# Side-chain changes in a nanobody modelled against a DUF4440 protein

The starting design was a 118-residue nanobody (VHH) that lay across several strands and neighbouring loops of a DUF4440 domain-containing protein from Bacteria candidate phyla. All structures and binding effects described here were computed rather than measured. Residues are numbered sequentially along each chain, without an antibody numbering scheme.

Target sequence: MPARTPEDCDRLFAEHVNAGDLEALLALYEPGCSLVPADGGVATGHAAIREVLGRLVAMRPAIRTEIVKTLRTGDDLAIVYNDWSMTAKHADGTPIERSGKALEIVRRRADGTWRFAIDDPFARG

Starting nanobody sequence: QVQLVESGGGLVQAGGSLRLSCAASGSIDSFPIMGWYRQAPGKQRDFLAVIRYDGATAYADSVKGRFTISRDNAKNTAYLQMNSLKVEDTAVYYCAAWPPSDGAGTYWGQGTQVTVSS

This is the structural model for those sequences.
């Protein structure tokens, strides 16, 4: 299911990550998207983003999202504020609980679908 | 062909101020959203601020009140005024920009070093 609104990008992210569907997750990202993870530098492009998302999926996460604000800029660009929480497990079964306040910039393509241009899960805290 | 060129970095004493500039050039004449990030060695790249073409802004909590983003749309340039600088602000500062059409993600500058000494 493609994202038809800016907010759909986060809803579909949660659905695909909770289903462990790495390819569907990657499809939400523009080929040159930057993903800003909690550790290290910036993952730019699908190859680098796949590695980050693969580690996330391996933890069998359950993610919930709340769209706090969407700031549209013309028809083709939006800033989305997404407050999220996650439960997951380390490889040894130890529980993980995380939350963050994301800032995302999403762009509408010619076919009307939206994709992340930058995904910064901890930008606002 | 889009180029983002940061300038204004350098060495400054704690408590001081710097103003960074990011001039955008190339095939895209306007960027609806421009912003600033920074990255210290061994750390993630941190969001600082974004500004929309109409002047609306958003800031990271860590710099709110000390840093001000602005832009000159006629010059296709964004600015970051940094006041009350702390040693913890030492980092490479990166400009970012997002055009409305056919983009392939985030356009990043090459970065400018800011070093805050005690």

The interface was largely hydrophobic. The binder's Pro32 and Ile33 (CDR1), Arg52 (CDR2) and Trp98 (CDR3) together covered a target patch comprising Thr73, Leu77, Ile79, Ile105 and Ile118. Framework residues also took part: Tyr37 and Trp108 rested against target Ile118 and hydrogen-bonded to Asp120 and Ser34, respectively, while Phe47 met target Leu103 and Ala123. In CDR3, Pro99, Gly105 and Thr106 made hydrogen bonds involving target Glu30, Arg107 and Ala117.

Each trial altered the current lead, meaning the best design up to that point, and was compared with it.

## Trial 1: Pro100→Arg/Ala104→Leu

With Pro100→Arg/Ala104→Leu in CDR3, the nanobody was predicted to bind better. Pro100 had only grazed target Asp76 and Arg107, whereas the long, positively charged arginine lay against Asp76 and formed a salt bridge with it. Position 104 stayed peripheral: alanine had brushed target Glu30 and Arg107, and leucine brushed Glu30, Gly32 and Cys33.

Placing a basic residue near an acidic one may have helped, but the changes came together and neither can be credited alone. Both were carried forward.

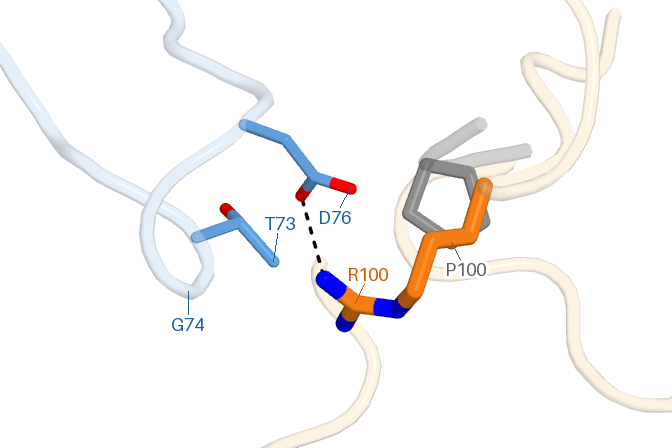
Pro100→Arg beside target Thr73, Gly74 and Asp76, with the old side chain in gray, the new one in orange and target residues in blue. Only one of the repeated predictions is pictured each time, with dashes for its possible hydrogen bonds; a bond that most other predictions lack is treated as absent in the text.

## Trial 2: Gly105→Arg

The modelled interface deteriorated sharply with Gly105→Arg in CDR3. Gly105 had hydrogen-bonded through its backbone to target Glu30 and Arg107, and the variant could not be placed reliably on the target. Glycine has no side chain and can adopt backbone angles that other residues disfavour, so the loop probably needed the space, the flexibility or both. The change was discarded.

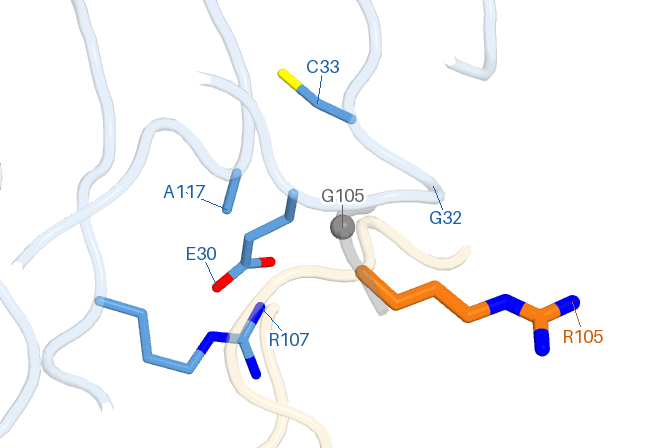
Gly105→Arg, superimposed on the earlier design's pose, with target Glu30, Gly32, Cys33, Arg107 and Ala117.

## Trial 3: Gly103→Pro

Gly103→Pro, also in CDR3, was predicted to destabilize the complex severely. The glycine had made only glancing contact with target Glu30, Pro31, Arg107 and Arg115, yet the proline variant had no dependable binding orientation. Proline restricts the backbone and lacks an amide hydrogen, so it may have distorted the loop that held the neighbouring hydrogen bonds in place. Gly103 was retained.

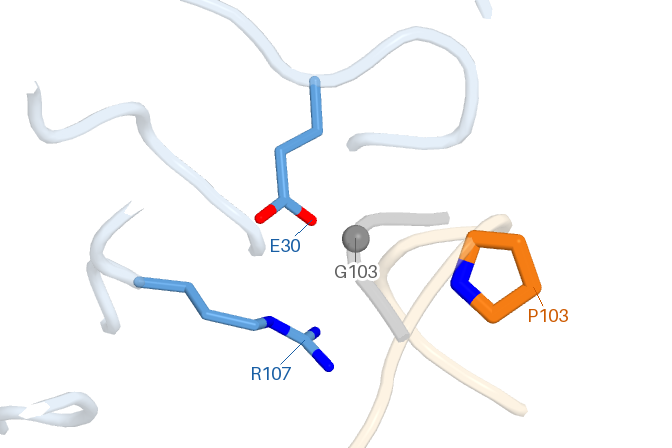
Gly103→Pro, overlaid on the earlier design's pose, with target Glu30 and Arg107.

## Trial 4: Thr106→Trp

Predicted affinity decreased greatly when CDR3 received Thr106→Trp. The threonine had hydrogen-bonded to the backbone of target Ala117, while the variant gave no trustworthy model of the complex. A large indole ring probably could not fit where a small polar side chain had approached the target's main chain. The current lead kept Thr106.

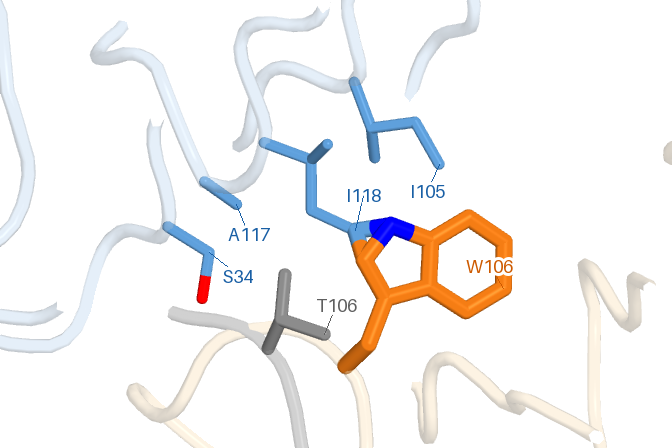
Thr106→Trp with target Ser34, Ile105, Ala117 and Ile118.

## Trial 5: Ala56→Ser

Ala56→Ser in CDR2 improved the modelled interface. Neither the alanine nor the serine made persistent contact with the target, so the contacts do not explain the gain. The added hydroxyl might have suited a solvent-facing site or influenced the loop's shape, though this is conjecture. Ser56 became part of the current lead.

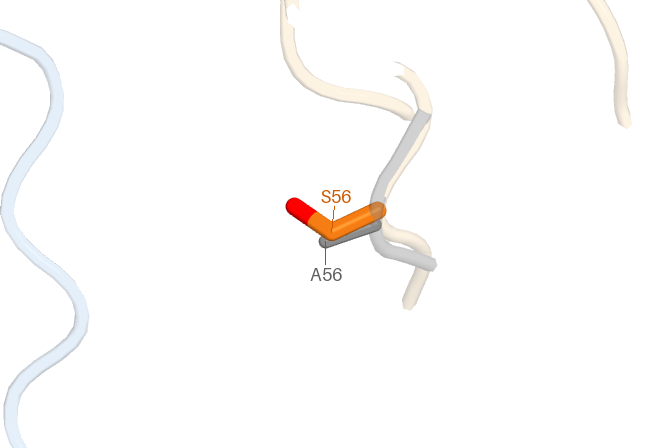
Ala56→Ser, with no target residue near enough to be drawn.

## Trial 6: Ala58→Val

Predicted affinity increased with Ala58→Val in CDR2. Alanine had scarcely reached target Tyr81, whereas valine packed against it. The larger, branched side chain probably filled a gap beside the aromatic ring. Elsewhere, a salt bridge between binder Asp102 and target Arg107 disappeared, so the gain did not depend on keeping every polar contact. Val58 was carried forward.

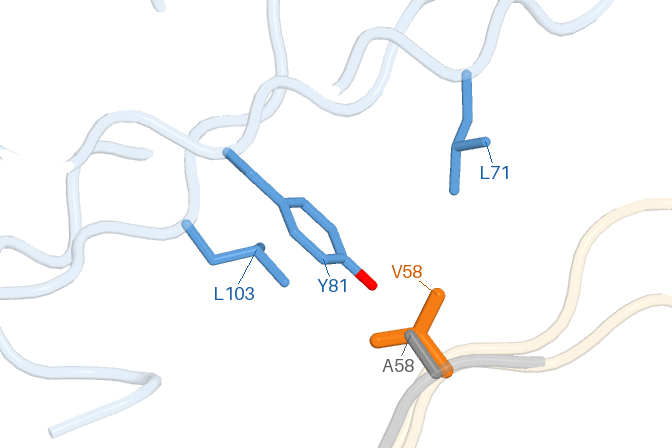
Ala58→Val with target Leu71, Tyr81 and Leu103.

## Trial 7: Arg52→Leu

Arg52→Leu in CDR2 left predicted affinity about the same. In the current lead, the arginine lay against target Thr73 and Ile79 and hydrogen-bonded to the backbone of Arg72. Leucine preserved the packing but could not make the hydrogen bond. This suggested that the position contributed nonpolar contact and that its charge was dispensable. With no gain, Arg52 stayed.

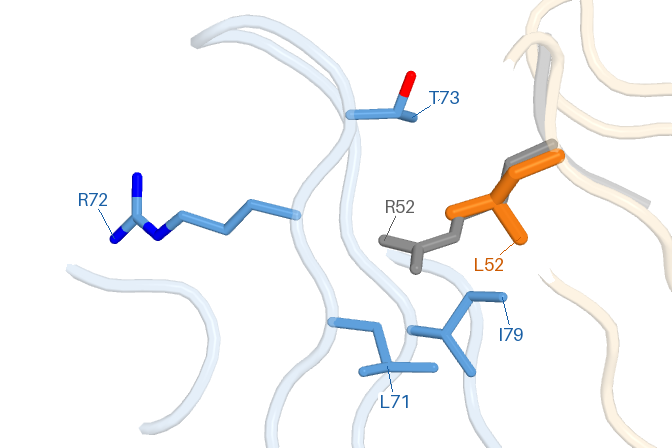
Arg52→Leu with target Leu71, Arg72, Thr73 and Ile79.

## Trial 8: Leu104→Arg

The Leu104→Arg variant was predicted to bind about as well as the current lead. By this stage, Leu104 in CDR3 shared a main-chain hydrogen bond with target Gly32. Arginine lost that bond and only skimmed target Glu30, Gly32 and Arg107, forming no salt bridge with the glutamate. The neutral result of so different a side chain suggested an exposed, permissive position. The change was not adopted.

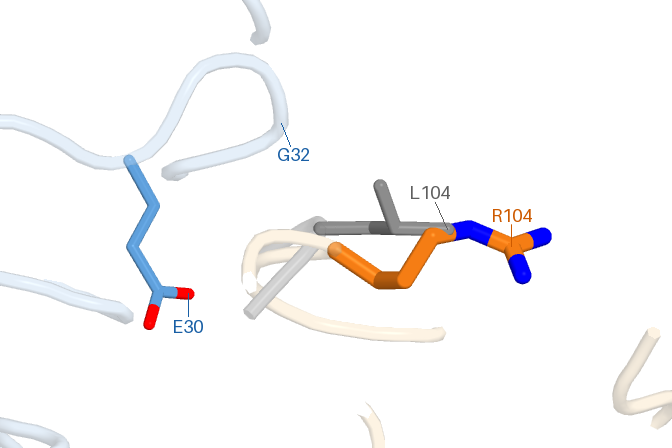
Leu104→Arg with target Glu30 and Gly32.

## Trial 9: Ser101→Thr/Leu104→Arg

The CDR3 pair Ser101→Thr/Leu104→Arg had no clear effect on the modelled interface. Ser101 had lightly touched target Arg107, and threonine made no lasting contact. Arg104 again lacked leucine's bond to target Gly32 and sat loosely near Glu30, Gly32, Cys33 and Arg107. Because Leu104→Arg alone had been neutral, the extra methyl group at position 101 appeared to matter little. Neither change was kept.

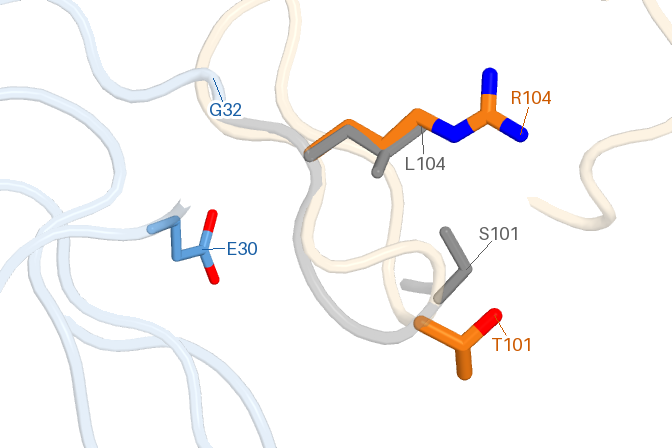
Ser101→Thr/Leu104→Arg with target Glu30 and Gly32.

## Trial 10: Val58→Thr/Gly105→Ser

Val58→Thr/Gly105→Ser, spanning CDR2 and CDR3, was predicted to bind worse. Threonine, similar in shape to valine, still packed against target Tyr81 and added a hydrogen bond to it. Ser105 replaced glycine's backbone bonds to target Glu30 and Arg107 with hydrogen bonds to Glu30 and the Cys33 backbone, and it pressed against Glu30, Gly32 and Ala117.

Meanwhile, binder Leu104 and Thr106 lost their main-chain bonds to target Gly32, and binder Arg52 no longer packed against Thr73. The new contacts apparently did not offset these losses, although this trial alone could not separate the two changes. Both were dropped.

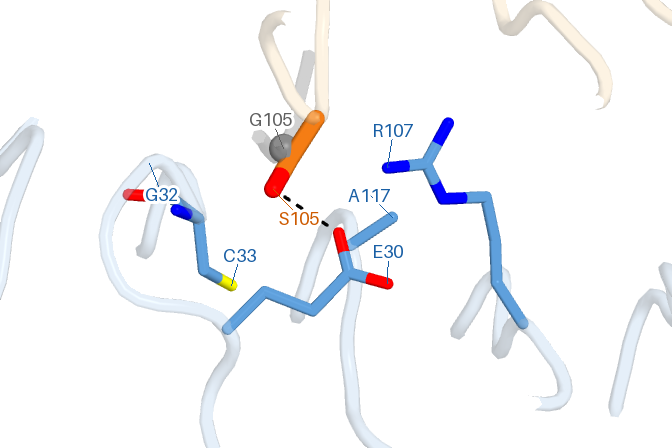
Gly105→Ser with target Glu30, Gly32, Cys33, Arg107 and Ala117.

## Trial 11: Arg100→Lys

Predicted affinity was essentially unchanged by Arg100→Lys in CDR3. Lysine kept the positive charge but lost arginine's salt bridge with target Asp76, making only slight contact with Asp76, Leu77 and Arg107. The bridge itself therefore seemed inessential. A nearby positive charge may have been enough, or the position may simply have favoured a residue other than proline. Arg100 remained in the current lead.

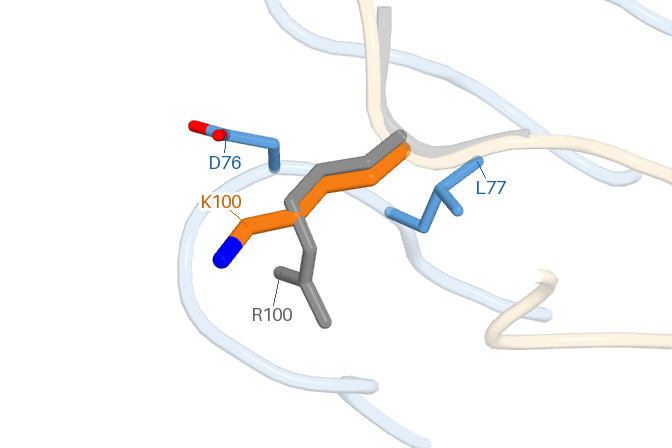
Arg100→Lys with target Asp76 and Leu77.

## Trial 12: Gly103→Asp

Gly103→Asp was predicted neither to stabilize nor to destabilize the complex appreciably. In the current lead, this CDR3 glycine made a backbone hydrogen bond to target Arg109; aspartate instead lay against Glu30. Binder Asp102 gained a backbone hydrogen bond and a salt bridge with target Arg107, while Leu104 and Thr106 lost their bonds to target Gly32.

The gains and losses may have cancelled. Since a side chain was tolerated here, the earlier result with proline probably reflected its backbone constraints. Aspartate was not carried forward.

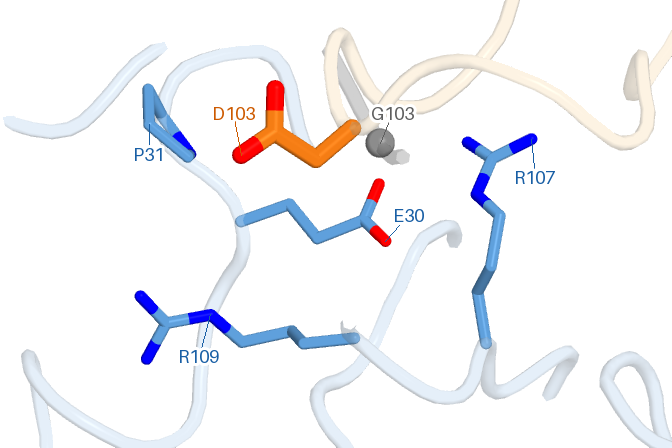
Gly103→Asp with target Glu30, Pro31, Arg107 and Arg109.

## Trial 13: Gly105→Ser

On its own, Gly105→Ser decreased predicted affinity. Serine kept glycine's backbone hydrogen bond to target Arg107 and rested against Gly32, but lost the bond to Glu30. Binder Thr106 also lost its main-chain bond to target Gly32, and a new backbone bond from binder Gly103 to Arg107 apparently did not compensate.

This change could thus account for the decline in trial 10. Even a small side chain seemed to disturb this close approach of CDR3 to the target, consistent with the much larger penalty for arginine. Gly105 was retained.

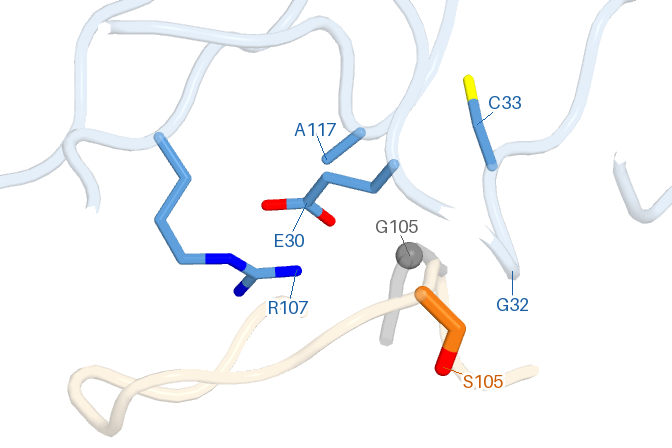
Gly105→Ser with target Glu30, Gly32, Cys33, Arg107 and Ala117.

## Trial 14: Arg52→Leu/Leu104→Ser

The modelled interface held roughly level with Arg52→Leu/Leu104→Ser. In CDR2, Leu52 kept the packing against target Thr73 but lost arginine's contacts with Ile79 and the Arg72 backbone. In CDR3, Ser104 traded leucine's bond to target Gly32 for a backbone hydrogen bond to Glu30 and a hydrogen bond to Arg107. Binder Thr106 also lost its bond to Gly32. The result agreed with the tolerance already seen at both positions, and the current lead stood.

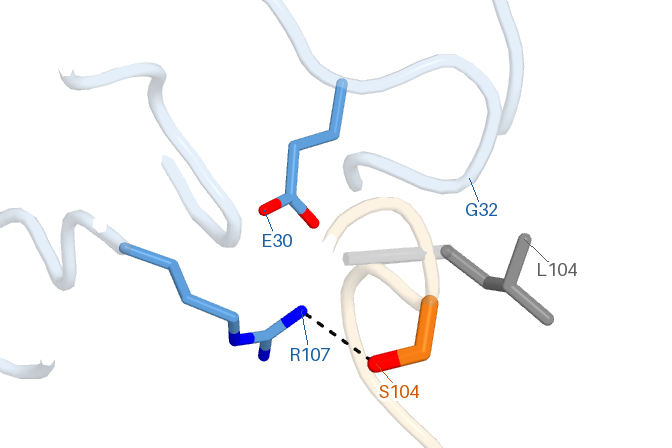
Leu104→Ser with target Glu30, Gly32 and Arg107.

## Trial 15: Ile33→Arg

With Ile33→Arg in CDR1, the nanobody was predicted to bind far worse. The isoleucine had nestled against target Thr73, Ile79 and Ile105, and no reliable bound arrangement emerged for the variant. Burying a long, charged side chain in this mostly nonpolar patch probably disrupted the packing and carried a high desolvation cost. The change was discarded.

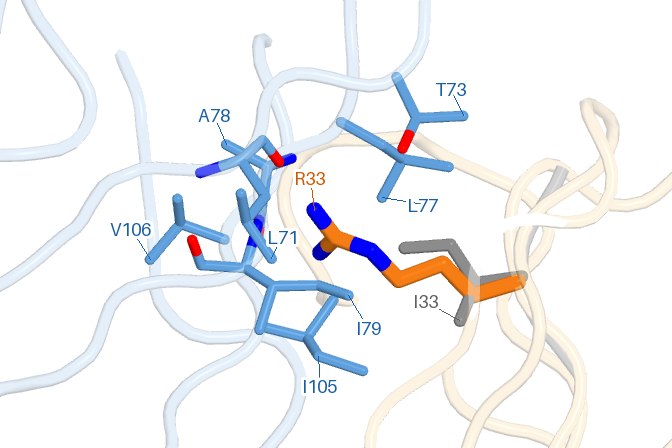
Ile33→Arg, placed on the earlier design's pose, with target Leu71, Thr73, Leu77, Ala78, Ile79, Ile105 and Val106.

## Final design and target preferences

The best design overall came from trial 6 and carried Ala56→Ser/Ala58→Val/Pro100→Arg/Ala104→Leu. It was predicted to bind far better than the starting design, and its interface was modelled with confidence.

Final nanobody sequence: QVQLVESGGGLVQAGGSLRLSCAASGSIDSFPIMGWYRQAPGKQRDFLAVIRYDGSTVYADSVKGRFTISRDNAKNTAYLQMNSLKVEDTAVYYCAAWPRSDGLGTYWGQGTQVTVSS

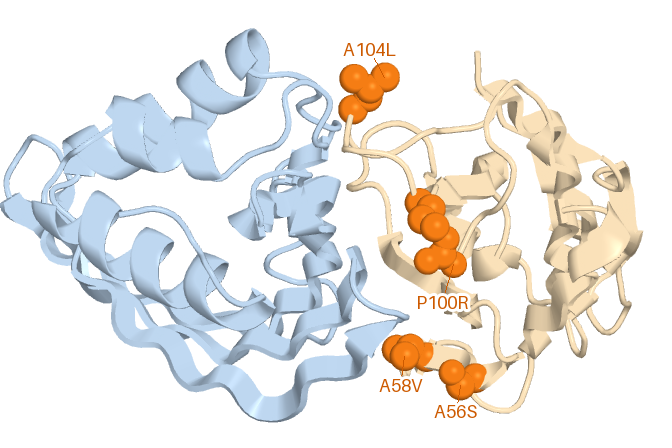
The whole final complex, with the target in pale blue, the binder in pale orange and side chains that differ from the start as orange spheres.

The predictions favoured nonpolar coverage of the target's strands. Binder Ile33 sat on target Thr73, Ile79 and Ile105, and arginine or leucine at position 52 served similarly beside it. Valine was preferred to alanine at position 58, against target Tyr81. Binder Pro32, Tyr37, Phe47, Trp98 and Trp108 extended the coverage to target Leu77, Leu103 and Ile118, although these positions were never varied.

Near target Glu30, Gly32, Arg107 and Ala117, the predictions favoured a close-fitting CDR3 backbone, with glycine at binder position 105 and the small, polar threonine at 106. Arginine or lysine suited position 100 near target Asp76, and position 104 accepted varied side chains. Serine was preferred at position 56 for reasons the contacts did not reveal.

The changes to avoid, according to the models, were a charged arginine at position 33, proline at 103, a bulky ring at 106 and even a small side chain at 105.